# Interface mutations in a nanobody against a DMP19 family protein

The target is a DMP19 family protein from *Alkalimarinus sediminis*. Its site is largely helical, with adjoining loops, and mixes aromatic, amide and charged side chains.

Target sequence: MPNTTRLRHSIFVTCVRGVKPNMKNLLLSLSLLVSQFALGEGMDELIQKLENKQIEEWAFNYEFYEKIHGKVNPDVWPNYSSLNIAERYVALILDLEGQVNNGGFDQYYFNSYGDNAAEAVMALRAIGANSVAKMLVESFSVFPNSKPSPDRWVRQAQLEKIGESGNEKLSKLDDQFYEYPDNINALLSAYIISNRAQFE

Starting nanobody (VHH, 120 residues): EVQLVESGGGLVQAGGSLRLSCAASGFTISKSLSTWYRQAPGKEREWVAAIFANGRTTYADSVKGRFTISRDNSKNTVYLQMNSLKPEDTAVYYCNVLVYFSDAPMRQYWGQGTQVTVSS

Structure prediction before any mutation:
């Protein structure tokens, strides 16, 4: 457990930063969510909805993101070693996309999601998102030896030292990412469908 | 406890305006992705507008130029200003927030919905 001072400061500064949902809040949150899998819909029905434009690619992909995290021990998150490789890639890509869209590469590296940056490159290449994979690799250059630490505490210290030029580089990569040179969500949906046996 | 409470819906004539509010508690809305969705009777829920933590916004083609999403961080509230309303905008409007925790998987939360009815 983090010390009381760290937890208190995290809650005070930002809700997202350093906040961990307690079990009661998690249970209430789950009761408010409506998942297509929880409604008894199978893979064939989800694929049909996607093909008929009844759901968008992001929403299709997010159904799997939620199902996958039901399999991960929350005490070791973001350690995805218990998942098969296809499941890991869905989690890693949506983690990256969500963080960068929300607060840029700086946010991605500051938070626990960034622990998996090296494998996220592999995931992006596996779905054919090669422009985004290149951006993620280029972002490594702001870290010592072009290697963001998989240890969040060490990586946060590295991030503090990247200076104005490092922060400017990350900001420019954010701008490139927001142009969506790869249609990440379409590529990920195709990957899920191609590997459907790994998600059943 | 994360809560989202929508308000501001109602009955309005075509061409009119409404402003929806989504008041958030239990997390900081400025650090999350906030999205308005709508669901018309007999139809699937569809996204309408989104605002990212960095302030970037995006809109469905059907509402571009008529709807504006915004955020007031001091009130921890997201707004949807809806102008030039059409009968096809009739739906239950839902606030959705994708919360990005620093040390847990991102989590989606929904409000209860607020009804918007546009009469011809």
């Amino acid at each position: 457990m983090p010390n009381t001072t760290r937890l208190r400061h995290s809650i005070f500064v930002t809700c997202v930063r350093g906040v961990k949902p307690n079990m009661k809040n998690l249970l209430l949150s789950l009761s408010l969510l409506v998942s297509q899998f929880a409604l008894g819909e199978g893979m064939d029905e989800l694929i049909q909805k996607l093909e008929n434009k009844q759901i968008e690619e992001w929403a299709f992909n997010y159904e799997f993101y939620e199902k996958i995290h039901g399999k991960v021990n929350p005490d070791v998150w973001p350690n995805y070693s218990s998942l098969n490789i296809a499941e890991r890639y869905v989690a890693l890509i949506l983690d990256l996309e969500g963080q960068v869209n929300n607060g840029g590469f700086d946010q991605y590296y500051f938070n626990s999601y960034g622990d998996n940056a090296a494998e996220a490159v592999m995931a992006l290449r596996a779905i054919g998102a090669n422009s985004v994979a290149k951006m993620l690799v280029e972002s490594f250059s702001v870290f010592p030896n072009s290697k963001p630490s998989p240890d969040r505490w060490v990586r946060q210290a590295q991030l503090e030292k990247i200076g104005e030029s490092g922060n400017e580089k990350l900001s420019k990569l954010d701008d490139q990412f927001y142009e969506y040179p790869d249609n990440i969500n379409a590529l990920l949906s195709a990957y899920i469908i191609s590997n459907r046996a790994q998600f059943e | 406890e994360v809560q989202l409470v929508e308000s501001g819906g109602g009955l309005v004539q075509a061409g009119g305006s409404l402003r929806l509010s989504c008041a958030a508690s239990g997390f900081t809305i400025s650090k999350s992705l906030s999205t308005w969705y709508r669901q018309a009777p007999g139809k699937e829920r569809e996204w309408v507008a989104a605002i990212f933590a960095n302030g970037r916004t995006t809109y469905a083609d059907s509402v571009k130029g008529r709807f504006t999403i915004s955020r007031d961080n001091s009130k921890n509230t997201v707004y949807l200003q809806m102008n030039s309303l059409k009968p096809e905008d009739t739906a239950v409007y839902y606030c959705n927030v994708l919360v990005y925790f620093s040390d847990a998987p991102m989590r989606q939360y929904w409000g209860q919905g607020t009804q918007v009815t546009v009469s011809s």

All structures and binding effects are predicted by computation, with no experimental measurement. Numbering runs sequentially along each chain, without an antibody scheme. Mutations are always in the binder, and each mutant is compared with its parent, the best design so far.

## Tyr100Ser

Tyr100, in CDR3, rests against target Gly98 and Asn102. With serine here, the nanobody is predicted to bind more tightly, and this mutant becomes the parent. Ser100 still touches target Asn102 and adds a hydrogen bond to Gln99. The pose shifts, bringing binder Met106 against target Gly98 and Tyr113. A small hydroxyl side chain probably suits this amide-lined surface better than a ring.

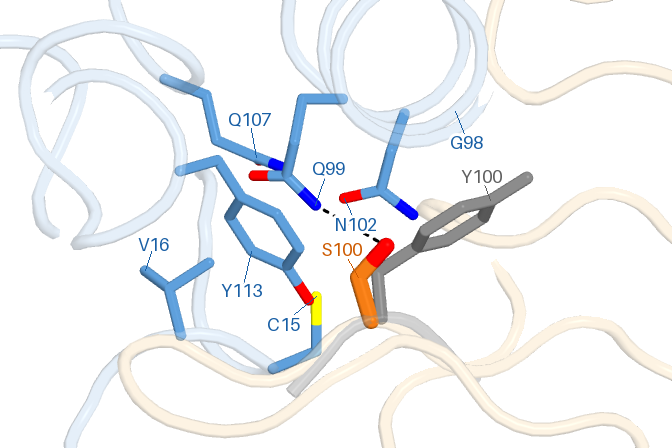
Tyr100Ser, with the old side chain gray, the new one orange, and target residues including Gly98, Gln99 and Asn102 blue. Dashes in these pictures mark polar contacts in a single prediction; the description keeps to bonds found in a majority of the models.

## Arg56His, Ser100Phe and Gln108Ser

Arg56 in CDR2 grazes target Tyr178 and Tyr180. In CDR3, Ser100 bonds to target Gln99, and Gln108 brushes target Tyr62 and Glu66. The mutant ranks worse and is dropped. His56 has no steady contact, Ser108 gains a backbone hydrogen bond to target Tyr62, and Phe100 lies against target Gly98 and Asn102. Losing the serine's hydrogen bond is a plausible cause, though it is not isolated.

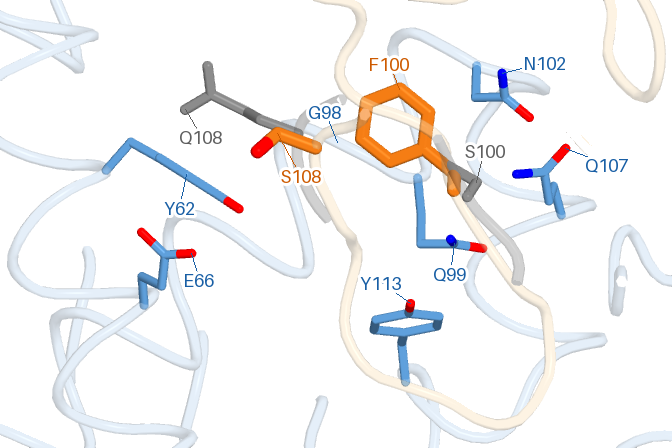
Ser100Phe and Gln108Ser with target Tyr62, Gly98, Gln99 and Asn102.

## Phe52Arg, Ala104Ser and Arg107Glu

Phe52 in CDR2 only skims target Asn101. In CDR3, the Ala104 backbone bonds to target Tyr113, while Arg107 has no stable partner. The combination is a better predicted binder, and all three mutations carry forward.

In a different pose, Arg52 hydrogen-bonds to the backbone and side chain of target Asn101 and leans on Tyr178. Ser104 retains the backbone bond, and Glu107 forms a salt bridge with target Arg6. Arginine can donate hydrogen bonds where phenylalanine cannot, which may contribute, but the gain belongs to the set.

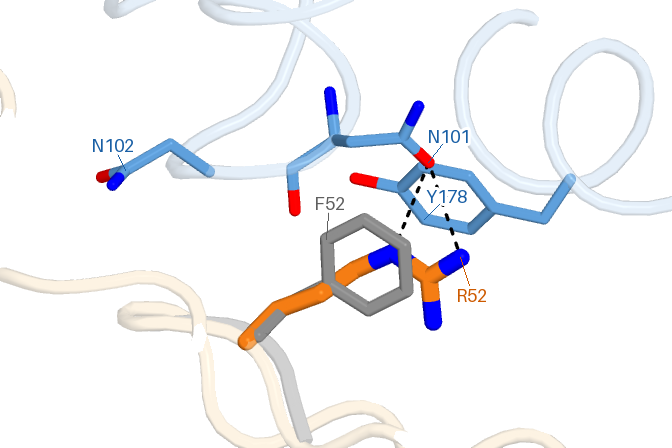
Phe52Arg with target Asn101, Asn102 and Tyr178, the old binder laid onto the new pose.

## Leu98Ile and Pro105Asp

In CDR3, Leu98 touches target Tyr62 and makes a backbone bond to Asn102, while Pro105 nestles among target Tyr65, His69 and Trp77. By the model, this mutant is far less likely to bind, so the parent stays. No reliable pose emerges. A carboxylate may be costly among aromatic rings, and losing proline may loosen the loop, although isoleucine's branching could also matter.

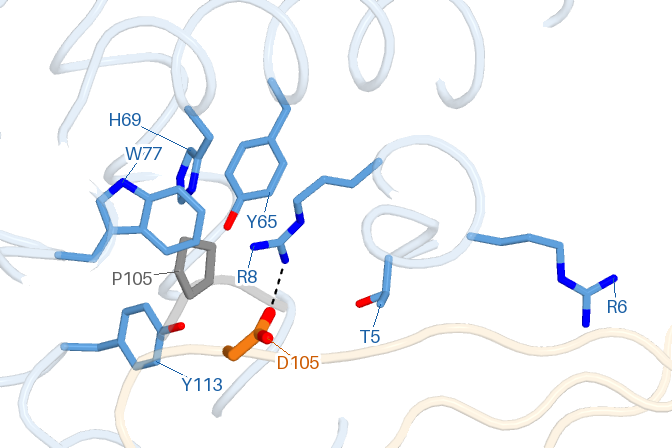
Pro105Asp with target Tyr65, His69 and Trp77.

## Arg52Phe, Asp103Thr and Gln108Gly

Arg52 bonds to target Asn101, Asp103 in CDR3 bonds to target Ser112, and Gln108 lies against target Trp58 and Tyr62. Replacing all three is expected to hurt greatly, and none is kept. The model cannot place the mutant with confidence. Lost hydrogen bonds and the flexibility of glycine are both possible causes.

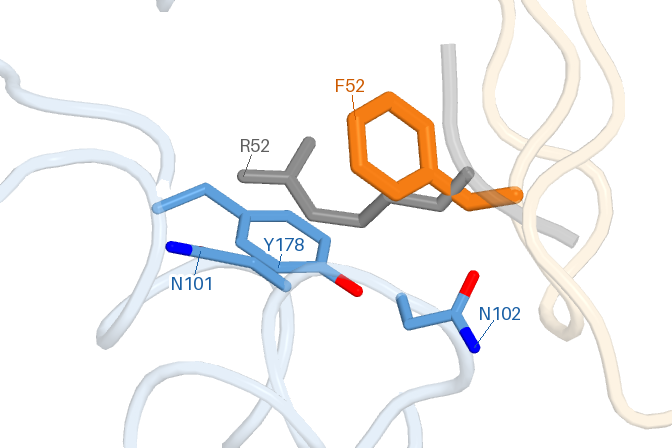
Arg52Phe with target Asn101, Asn102 and Tyr178.

## Ser100Phe, Ser102Arg and Met106Pro

Within CDR3, Ser100 bonds to target Gln99 and Gln107, and Ser102 pairs backbones with target Ser112. Met106 fits among target Tyr65, Asp95, Gly98, Gln99 and Tyr113. The mutant is predicted to bind far more weakly and is discarded.

In a shifted pose, Phe100 makes contact without hydrogen bonds, Arg102 meets the like charge of target Arg152, and Pro106 hardly reaches target Tyr62 and Tyr65. Each could contribute; proline lacks both methionine's reach and a backbone NH.

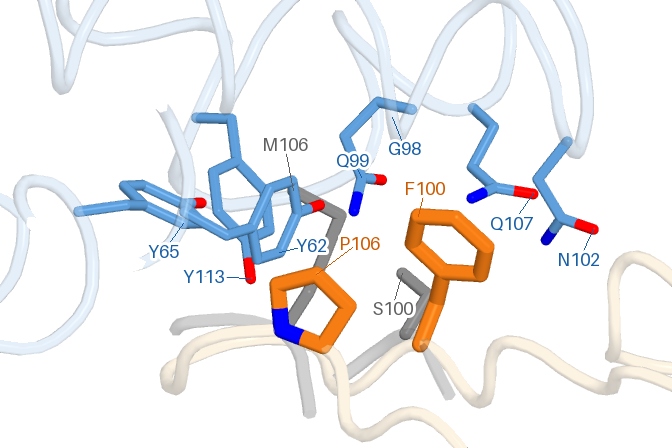
Met106Pro and Ser100Phe with target Tyr65, Gly98, Gln99 and Tyr113.

## Leu33Asn and Leu98Ile

Binder Leu33, in CDR1, contacts target Asn101, and Leu98 sits against target Tyr62. The pair of mutations ranks far worse, leaving the parent unchanged. There is no dependable pose to explain why. Both mutants carrying Leu98Ile fare badly, which casts suspicion on branching near the backbone, but neither tests it alone.

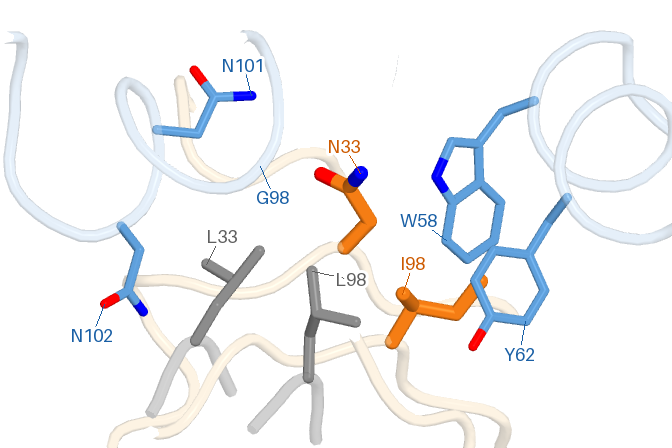
Leu98Ile and Leu33Asn with target Trp58, Tyr62, Asn101 and Asn102.

## Ala53Gln and Ser102Ile

Ala53 in CDR2 touches target Asn102 and pairs with its backbone, while binder Ser102 makes backbone bonds to target Ser112. Together the mutations are expected to help, and both enter the parent. The existing bonds persist, Gln53 adds a backbone hydrogen bond to target Asn102, and Ile102 settles against target Arg152. An uncharged side chain can presumably use that arginine's surface without repulsion, though either mutation may supply the gain.

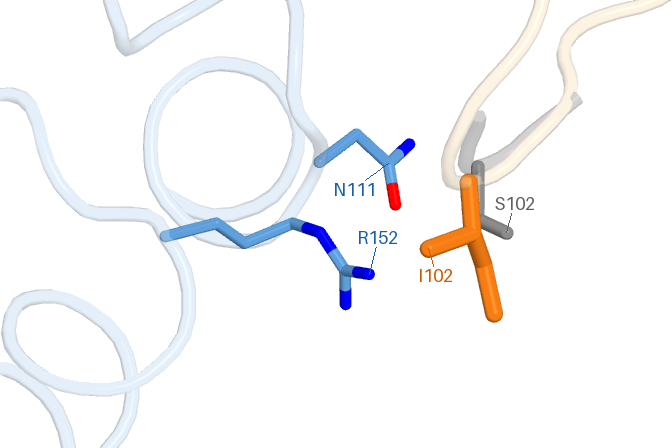
Ser102Ile with target Asn111 and Arg152.

## Ser100Tyr

This reversion replaces the serine that bonds to target Gln99. The result is a much poorer predicted binder, so serine stays. Tyr100 bonds to the backbone of target Gly98 and touches Gln99 and Asn102. However, the pose shifts, and framework Gln39 and Arg45 lose their bonds to target Ser29 and Leu32. The ring's bulk seems to displace the nanobody, buying local contacts at the expense of distant ones.

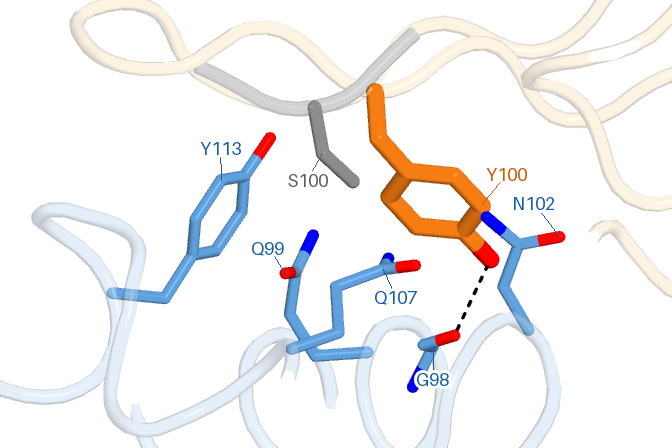
Ser100Tyr with target Gly98, Gln99 and Asn102.

## Arg56Ser and Gln108Leu

Arg56 now forms salt bridges with target Asp174 and Asp175, bonds to Ser171 and rests on Tyr178. Binder Gln108 contacts target Trp58 and Tyr62. Predicted binding is much weaker, and the parent is retained. As the pose shifts, Leu108 keeps both aromatic partners, whereas Ser56 has no lasting contact. Removing the positive charge from the acidic patch is therefore the likelier cause.

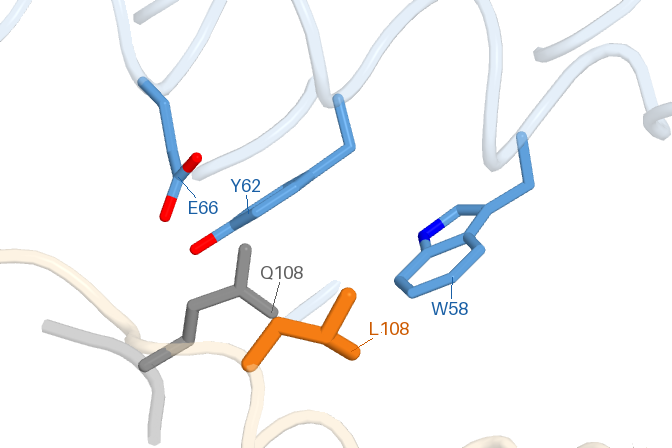
Gln108Leu with target Trp58, Tyr62 and Glu66.

## Ile102Ala

Ile102 lies against target Arg152 and holds target Ser112 through backbone bonds. The alanine mutant ranks far worse and is set aside. Ala102 only grazes target Trp77, Asn111 and Ser112, and the shifted pose loses framework hydrogen bonds. Serine maintains the backbone pairing in earlier parents, so size alone is an incomplete explanation; isoleucine's packing may help steady the loop in this parent.

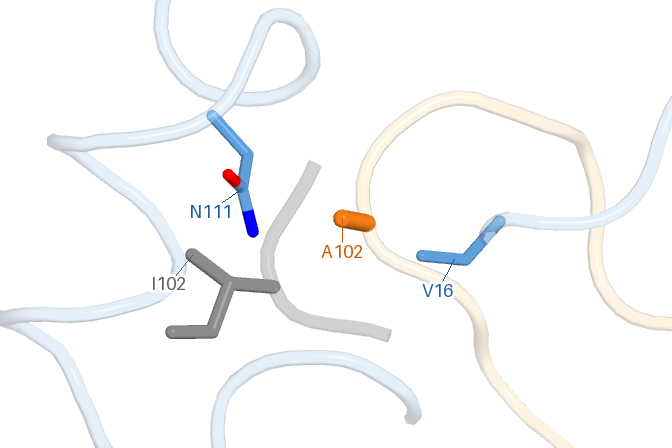
Ile102Ala with target Val16 and Asn111, the old binder laid onto the new pose.

## Arg52Tyr, Gln53Gly and Met106Pro

Arg52 and Gln53 bond to target Asn101 and Asn102, respectively, while the Met106 backbone bonds to target Tyr62, Tyr65 and Tyr113. The model rates this mutant far less likely to bind, and it is not adopted. No convincing pose is found, perhaps because anchors in CDR2 and CDR3 are disturbed at once.

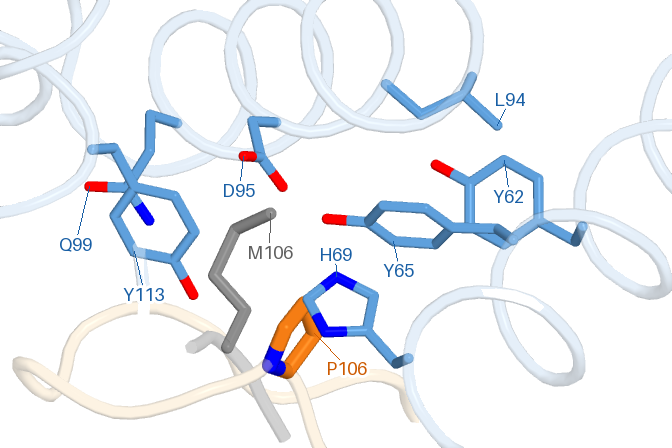
Met106Pro with target Tyr62, Tyr65, Asp95 and Tyr113.

## Asn54Tyr

Asn54, in CDR2, makes only glancing contact with target Asn102, Gly103 and Tyr178. Tyrosine here is expected to hurt severely, so asparagine remains. The mutant's placement is uncertain, and the parent's sparse contacts do not explain the loss. There may be too little room for a ring, or asparagine may support the loop's turn.

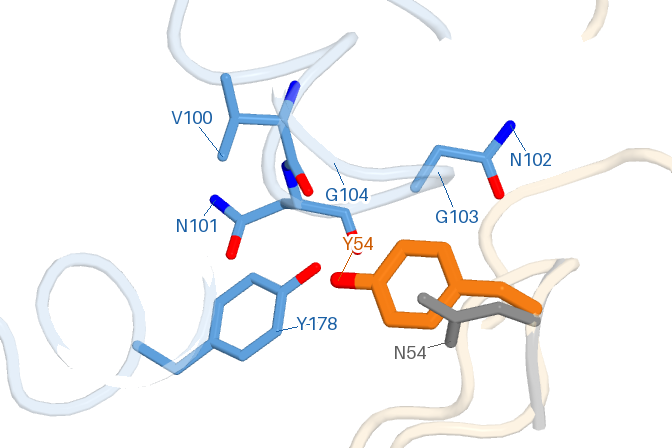
Asn54Tyr laid onto the parent's pose, with target Asn102, Gly103 and Tyr178.

## Phe101Tyr, Asp103Leu and Met106Tyr

The backbone of Phe101, in CDR3, bonds to target Tyr113. Binder Asp103 bonds to target Ser112, and Met106 lies among target Tyr65, Asp95, Gly98 and Tyr113. This mutant is a far poorer predicted binder and is rejected. Without a trustworthy pose, crowding by Tyr106 and loss of the aspartate's hydrogen bond remain conjectures.

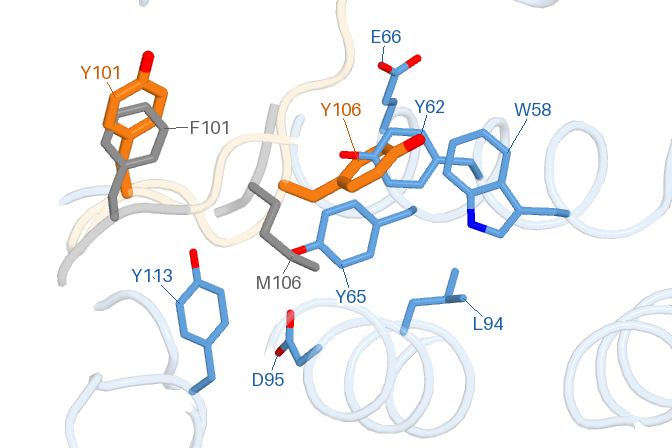
Met106Tyr and Phe101Tyr laid onto the parent's pose, with target Tyr62, Tyr65, Asp95 and Tyr113.

## Arg52Phe and Phe101Tyr

Arg52 engages target Asn101, Asn102 and Tyr178, and Phe101 has its backbone bond to target Tyr113. The mutant ranks far worse, and the parent stands. The complex cannot be modelled reliably. Every mutant that trades Arg52 for an aromatic residue shares this outcome, suggesting that its hydrogen bonds matter, although the added hydroxyl of Tyr101 may also interfere.

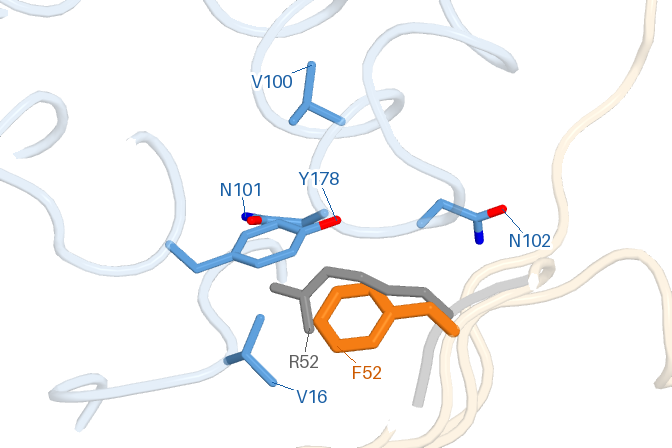
Arg52Phe with target Val100, Asn101, Asn102 and Tyr178.

## The resulting design

The best design carries Phe52Arg, Ala53Gln, Tyr100Ser, Ser102Ile, Ala104Ser and Arg107Glu. It ranks far better than the starting nanobody, and its interface is predicted with confidence.

Final sequence: EVQLVESGGGLVQAGGSLRLSCAASGFTISKSLSTWYRQAPGKEREWVAAIRQNGRTTYADSVKGRFTISRDNSKNTVYLQMNSLKPEDTAVYYCNVLVSFIDSPMEQYWGQGTQVTVSS

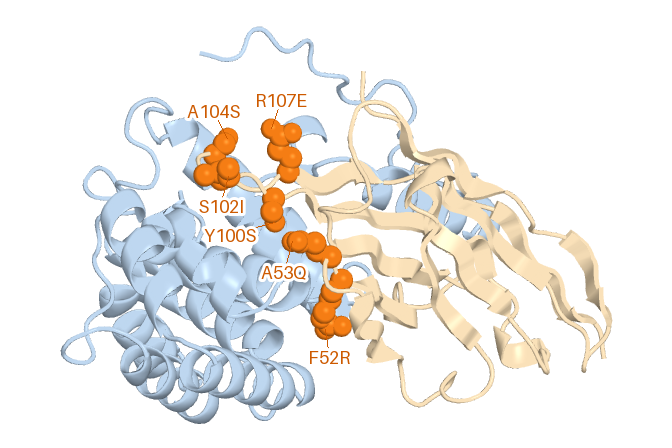
The final complex, with the target pale blue, the binder pale orange, and side chains that differ from the start as orange spheres.

## What the predictions favor

In CDR3, the predictions favor a small hydrogen-bonding residue at 100, facing target Gln99, and isoleucine at 102, beside target Ser112 and Arg152. Single mutations support both choices. Combined mutations also suggest keeping nonpolar Leu98, Pro105 and Met106 against the target's aromatic residues, and preserving the loop's hydrogen bonds to target Ser112 and Tyr113.

In CDR2, the favored side chains are long and polar, again on evidence from combined mutations: Arg52 at target Asn101, Gln53 at target Asn102, and Arg56 at target Asp174 and Asp175. Binder Leu33 and framework Gln39 and Arg45 extend the interface.

The predictions argue most directly against tyrosine at binder positions 54 and 100 and alanine at 102. With less certainty, they disfavor aromatics at 52, isoleucine at 98, positive charge at 102, aspartate at 105, and proline or tyrosine at 106.